Target, the addiction module toxin RelE from Oenococcus: MVDNPKFEDIKRADGTSEFFDYLSGLPDKEQAKILSRIKNIEEFGIQIAQQNQWVAYLDDNLYEIRSRVGNSQQREIYFRLERNVYKITHGFIKKTRKTPPKELRHAQEVKKRFLKDWQKQKQSND

Starting nanobody (VHH): QVQLVESGGGMVQPGGSLRLSCAASGFTFSSKSMAWVRRAPGKGPEWVSTIFAALDVTYYADSVKGRFTISRDNAKNTLYLQMNSLKPEDTALYYCARKRPGGGNNGIEDFGYWGQGTQVTVSS

A model of the two together, with the target as the first chain:
Amino acid sequence: MVDNPKFEDIKRADGTSEFFDYLSGLPDKEQAKILSRIKNIEEFGIQIAQQNQWVAYLDDNLYEIRSRVGNSQQREIYFRLERNVYKITHGFIKKTRKTPPKELRHAQEVKKRFLKDWQKQKQSND
Amino acid sequence: QVQLVESGGGMVQPGGSLRLSCAASGFTFSSKSMAWVRRAPGKGPEWVSTIFAALDVTYYADSVKGRFTISRDNAKNTLYLQMNSLKPEDTALYYCARKRPGGGNNGIEDFGYWGQGTQVTVSS
Repeated sequence: MVDNPKFEDIKRADGTSEFFDYLSGLPDKEQAKILSRIKNIEEFGIQIAQQNQWVAYLDDNLYEIRSRVGNSQQREIYFRLERNVYKITHGFIKKTRKTPPKELRHAQEVKKRFLKDWQKQKQSND
Repeated sequence: QVQLVESGGGMVQPGGSLRLSCAASGFTFSSKSMAWVRRAPGKGPEWVSTIFAALDVTYYADSVKGRFTISRDNAKNTLYLQMNSLKPEDTALYYCARKRPGGGNNGIEDFGYWGQGTQVTVSS
């Protein structure tokens, strides 16, 4: 049996995250839409999420979560860490047809830094 | 008119516990994300914890994670902060705050409404 996906943000030392900052800055309806979308993906799984276009592939183990409230198109970039664990790098409001290159580059940098620190921490604990 | 009234502060020894309450009125409490912010003597404001309206998703400052628990009771329009394993560095004036619509960060300017605060003093 495949475990349900679990999405986690990448926390800074102070307990915040880019995802937290993004979410906190949005109107209440957009916050609710994003959180509900993530909950639905966790409940129904990645295959169903792909079929419903709730997520989309971007590049090399980077994907985006999609939602909309009116003319506001919310996007959250994530990658798969292991098995059922997915890490959200950050979110943005999409103003163009394609994901802006700067958002993809930022996600790549956040992913690279996280994996480096995660591997280092894993080796220390062993 | 928006009103936030904190209570439950007091003096406690290190290792002790307190539960803060924040009574909210003048807005639809259940639809708003709420936060606790504290100000220690001689320090600027420090974000402590946030609870989002949707799904009661919570975030904590690393300095309080594992010791503090934010919660809300929408039927009573009340926000809570359960503080356990208190330390002298938790001594501060604690404020209940509501996020300003459209704010970006959890800085002090991102919270548009504040209560008067309730004093928590942790000393031996």

The site was a largely helical face of RelE, with hydrophobic Phe20, Leu23 and Leu35 bordered by polar residues such as Asp9, Asp28 and Gln31. The nanobody covered it with CDR2, helped by CDR1, CDR3 and the framework. Numbering is sequential along each chain and follows no antibody scheme. All structures were modeled, so every effect on binding is a prediction, not a measurement.

Round 1 tried K32Q in CDR1, which ranked worse than the starting design. Binder Lys32 had formed a salt bridge with target Asp28, whereas glutamine made a neutral hydrogen bond to it. The charge pairing was probably worth more, and the start remained the incumbent, the best design so far.

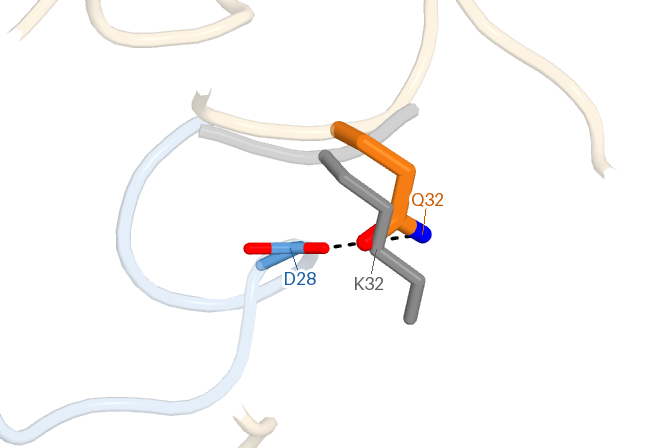
K32Q beside target Asp28, with the old side chain in gray, the new one in orange and the target in blue. Throughout, dashed lines are the polar contacts of just the one model drawn; the discussion ignores those that don't recur across predictions.

Round 2 made the CDR2 change Y59F, and predicted affinity was far lower. Binder Tyr59 had hydrogen-bonded to target Asp9 while resting against Asp9, Lys11 and Phe20. Phenylalanine lacks only the hydroxyl, yet the variant could not be placed reliably on the target, suggesting that the hydrogen bond was an anchor.

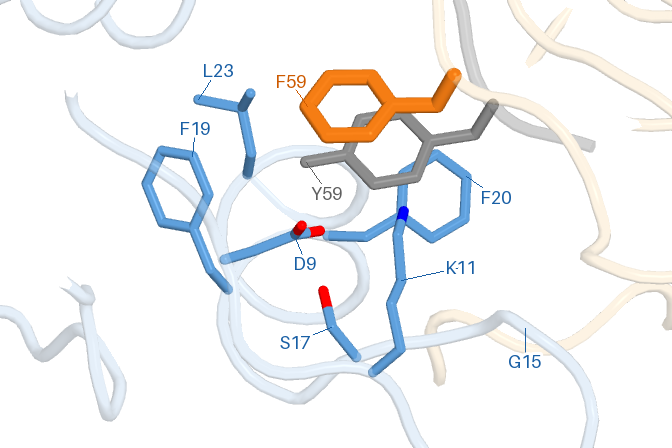
Y59F among target residues including Asp9, Lys11 and Phe20.

In round 3, Y59H was a far poorer predicted binder than the incumbent. No dependable binding geometry emerged. Histidine is aromatic and can hydrogen-bond, but it may be too short to reach target Asp9 while covering Phe20 as tyrosine did.

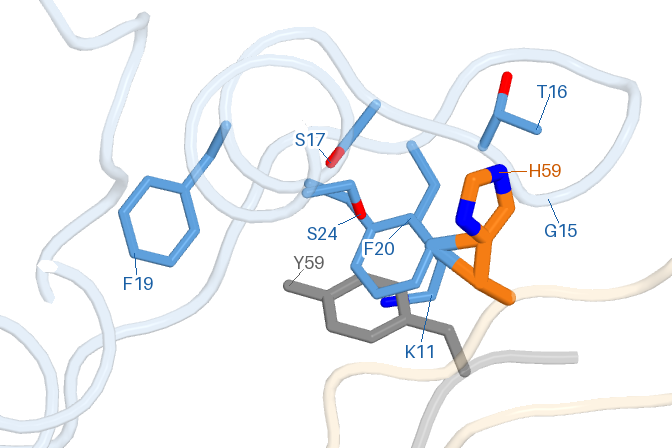
Y59H near target Lys11, Phe19 and Phe20.

Round 4 tested S31E in CDR1, which ranked better and became the incumbent. Serine and glutamate both only grazed target Asp28, and a backbone hydrogen bond between binder Gly103 and target Gly25 disappeared. These contacts did not explain the gain.

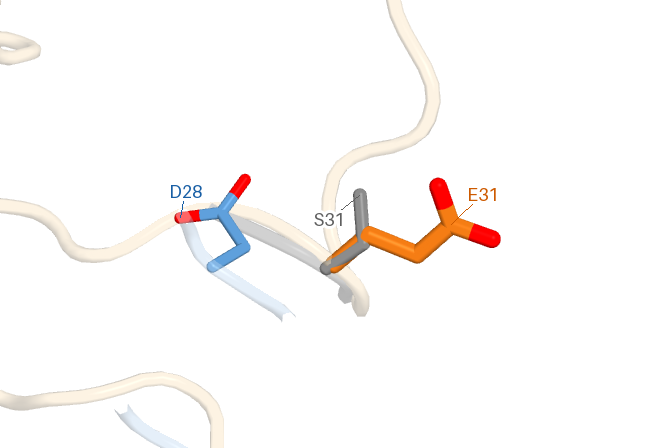
S31E next to target Asp28.

Round 5 combined A54L + N106I, and the predicted effect was negative. In CDR2, Ala54 had touched target Ala32 and Leu35, but leucine kept only Ala32. In CDR3, Asn106 had lain against target Phe20 and hydrogen-bonded to Ser24, while isoleucine merely brushed Asp14 and Thr16. Adding hydrophobic bulk thus reduced contact at both positions. Either could have been responsible, and neither change was kept.

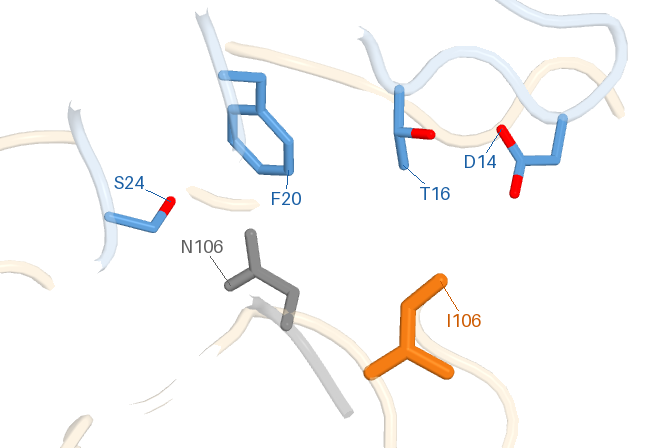
N106I with target Asp14, Thr16, Phe20 and Ser24.

Y59L, in round 6, ranked far worse. The model gave no trustworthy complex. Leucine offers neither the flat ring that had met target Lys11 and Phe20 nor the hydroxyl for Asp9, so hydrophobicity alone appeared insufficient here.

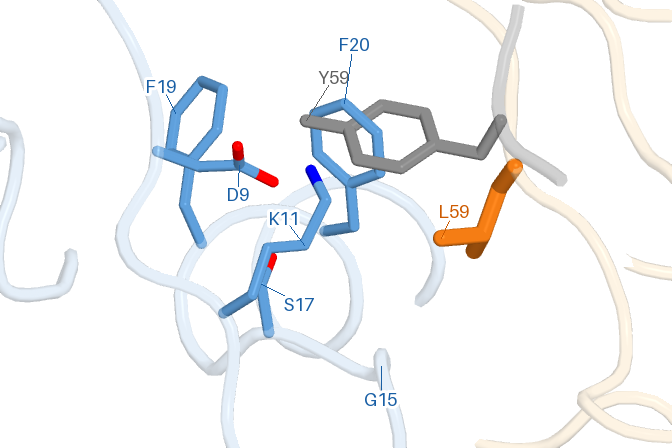
Y59L in the vicinity of target Asp9, Lys11 and Phe20.

Round 7 paired L55A + V57Y in CDR2, and the variant was predicted to bind far worse. Binder Leu55 had sat against target Leu35 and Lys39, with Val57 also on Leu35. After one side chain shrank and the other grew, the nanobody's placement became uncertain. The fit around Leu35 was probably spoiled, though this round could not apportion the loss, and both changes were dropped.

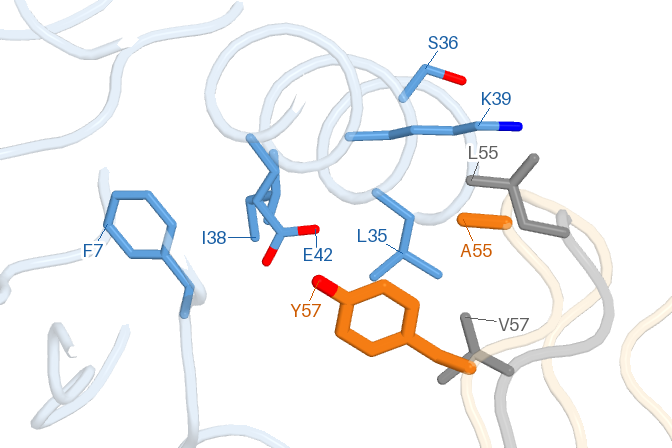
L55A + V57Y facing target residues including Leu35, Ile38 and Lys39.

In round 8, the CDR3 change G103R gave higher predicted affinity. Glycine had made only glancing contact with target Gly25. Arginine lay against target Pro27 and formed a salt bridge with Glu30, so its length and charge likely helped by extending the interface to an acidic neighbor. The new incumbent carried S31E + G103R.

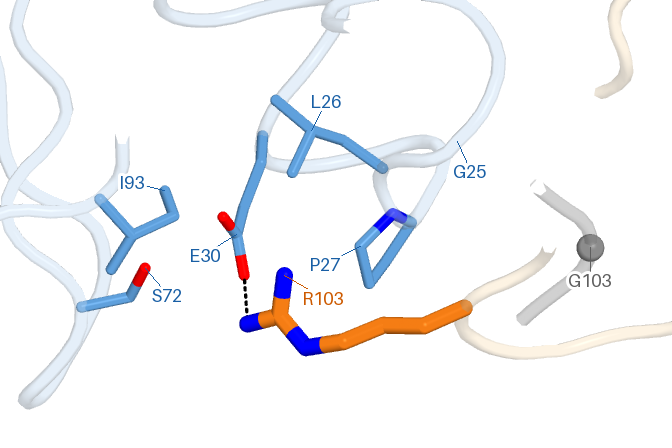
G103R near target Gly25, Pro27 and Glu30, with the old binder laid onto the new pose.

Round 9 introduced E31A + S33D, with a strongly negative predicted effect. Binder Glu31 had scarcely met target Asp28, while Ser33 had hydrogen-bonded to Gln31. The variant had no reliable pose. An aspartate near target Asp28 might be repelled, but its effect could not be separated from the removal of Glu31. The incumbent stood.

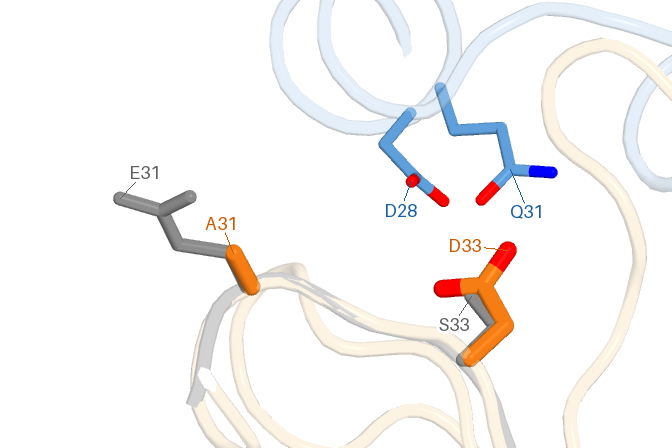
E31A + S33D by target Asp28 and Gln31, with the variant laid onto the earlier design's pose.

Round 10 tried S33T + Y59N, which ranked far worse. Binder Ser33 and Tyr59 had hydrogen-bonded to target Gln31 and Asp9 respectively, and the new complex was too uncertain to assign contacts. Losing tyrosine was a plausible cause given the earlier replacements, leaving the effect of threonine unknown.

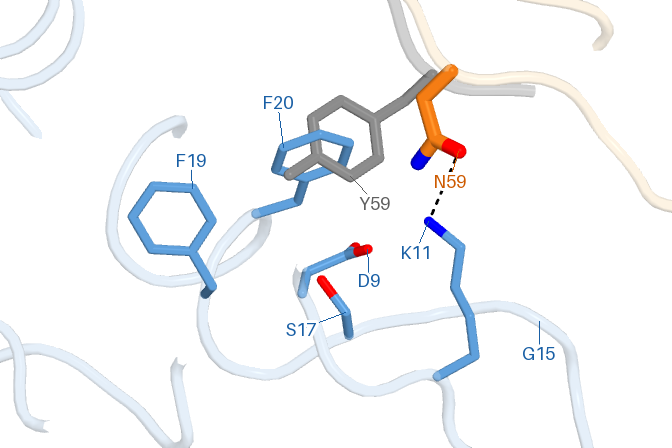
Y59N alongside target Asp9, Lys11 and Phe20.

In round 11, K99Y in CDR3 made a poorer predicted binder. Binder Lys99 had donated a hydrogen bond to the backbone of target Ser24, whereas tyrosine simply leaned on that residue. Binder Arg103 also lost its hold on target Pro27 and Glu30, suggesting that the ring disturbed the surrounding loop. Lysine stayed.

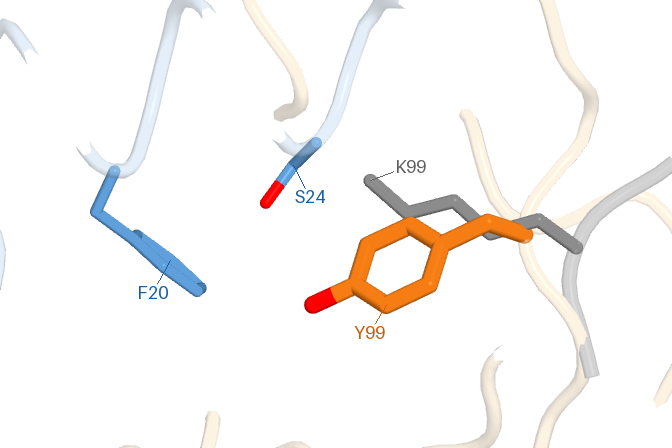
K99Y with target Phe20 and Ser24.

Round 12 tested V57Y alone, and predicted affinity was much lower. Tyrosine contacted target Leu35 just as valine had, so the contacts left the drop unexplained, although a large ring may fit poorly there. This change could have accounted for the loss in round 7, which therefore said little about L55A.

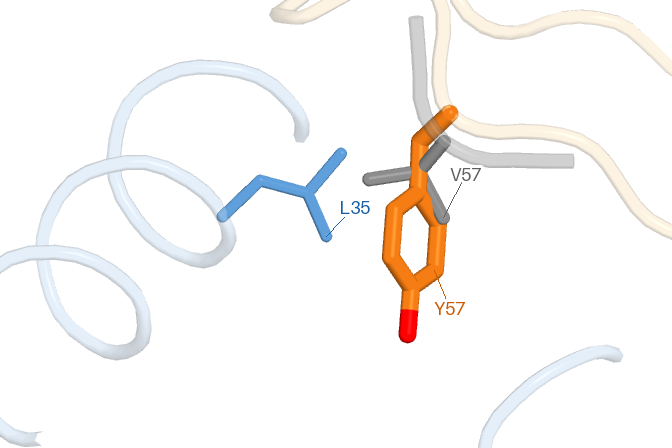
V57Y beside target Leu35.

Round 13 joined S33N + N106A, and the pair was predicted to bind far worse. Binder Asn33 preserved the hydrogen bond to target Gln31. Asn106, which in this incumbent rested on target Asp21, gave way to an alanine with no lasting contact. Farther off, framework Trp47 left target Thr16, and Asp62 lost its packing and backbone hydrogen bond with target Asp14. That loosened framework edge may explain the result, but neither change was isolated, and both were discarded.

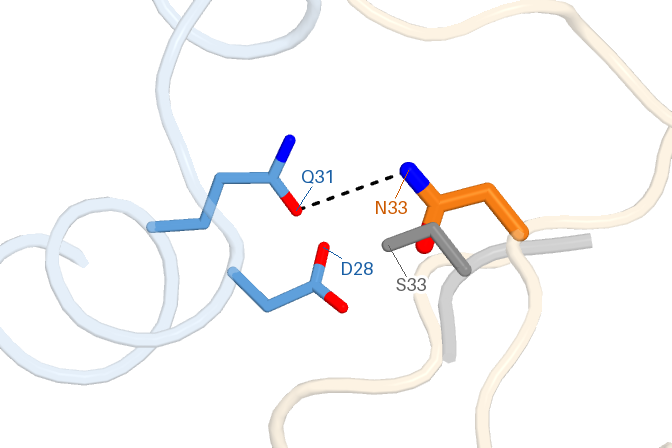
S33N near target Asp28 and Gln31.

In round 14, N106F + D110N ranked better and became the incumbent. Where binder Asn106 had met only target Asp21, phenylalanine spread across Phe20, Asp21 and Ser24. Binder Asp110 had lacked a stable contact, and asparagine lightly touched target Ser24 and Gly25. Binder Lys99 also gained contact with Gly25. Aromatic packing may have helped, as may removing a negative charge near an acidic surface, but the credit belonged to the pair.

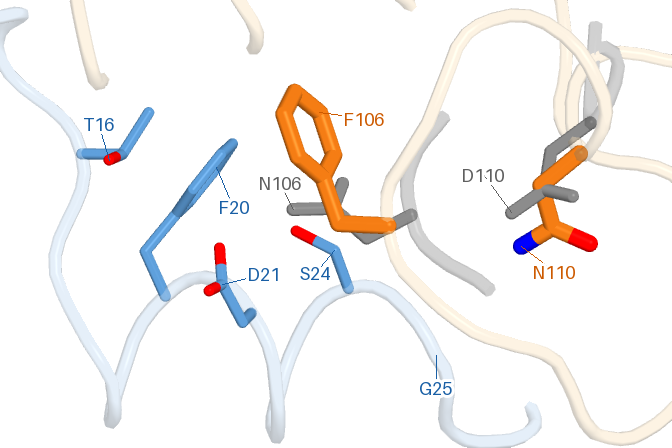
N106F + D110N with target Phe20, Asp21, Ser24 and Gly25.

Round 15 made the change A54E, whose predicted effect was large and negative. Alanine had nestled against target Ala32 and Leu35, while glutamate lay against Lys29 in a shifted pose. Binder Ser33 switched its hydrogen bond from target Gln31 to Asp28, and binder Phe52 and Tyr59 picked up Ala32 and Leu35 respectively. However, binder Lys32 lost its salt bridge to Asp28, and Trp47 parted from target Thr16. The small nonpolar patch probably could not accommodate a carboxylate, and the incumbent was retained.

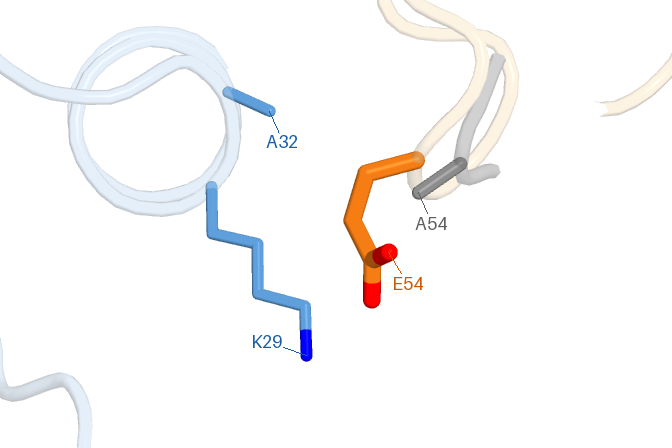
A54E near target Lys29 and Ala32, with the old binder laid onto the new pose.

The best of the series was the round 14 design, carrying S31E + G103R + N106F + D110N. It ranked far better than the start, and its interface was modeled with confidence. In that complex, binder Arg103 also hydrogen-bonded to target Ser72, and binder Gly104 made a backbone hydrogen bond with target Gly25.

Final nanobody: QVQLVESGGGMVQPGGSLRLSCAASGFTFSEKSMAWVRRAPGKGPEWVSTIFAALDVTYYADSVKGRFTISRDNAKNTLYLQMNSLKPEDTALYYCARKRPGRGNFGIENFGYWGQGTQVTVSS

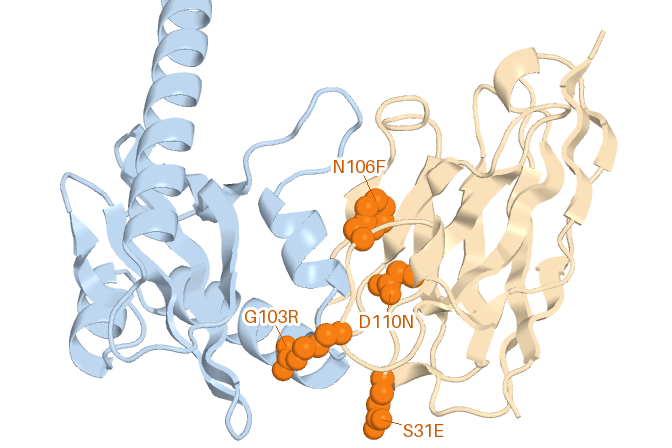
The whole final complex, with the target in pale blue, the binder in pale orange and side chains that differ from the start as orange spheres.

The predictions favored a binder that covered target Phe20, Leu23 and Leu35 with a close-fitting, mostly hydrophobic surface, supplied by Trp47, Thr50, Phe52, Ala54, Leu55 and Val57, though the first three were never varied. Binder position 59 called for tyrosine, apparently for both its ring and its hydrogen bond to target Asp9. Position 54 did best with a small nonpolar side chain, and position 57 with compact valine.

Around that core, the predictions favored positive binder residues opposite target acids, Lys32 at Asp28 and Arg103 at Glu30, along with Lys99 by target Ser24. Glu31 was preferred for unclear reasons, and Phe106 with Asn110 was preferred as a pair. Binder Ser33, facing target Gln31, seemed safest left alone, although it was only varied alongside other changes. The things to avoid were replacing Tyr59, neutralizing Lys32, placing an acid at 54, and putting a bulky tyrosine at 57 or 99.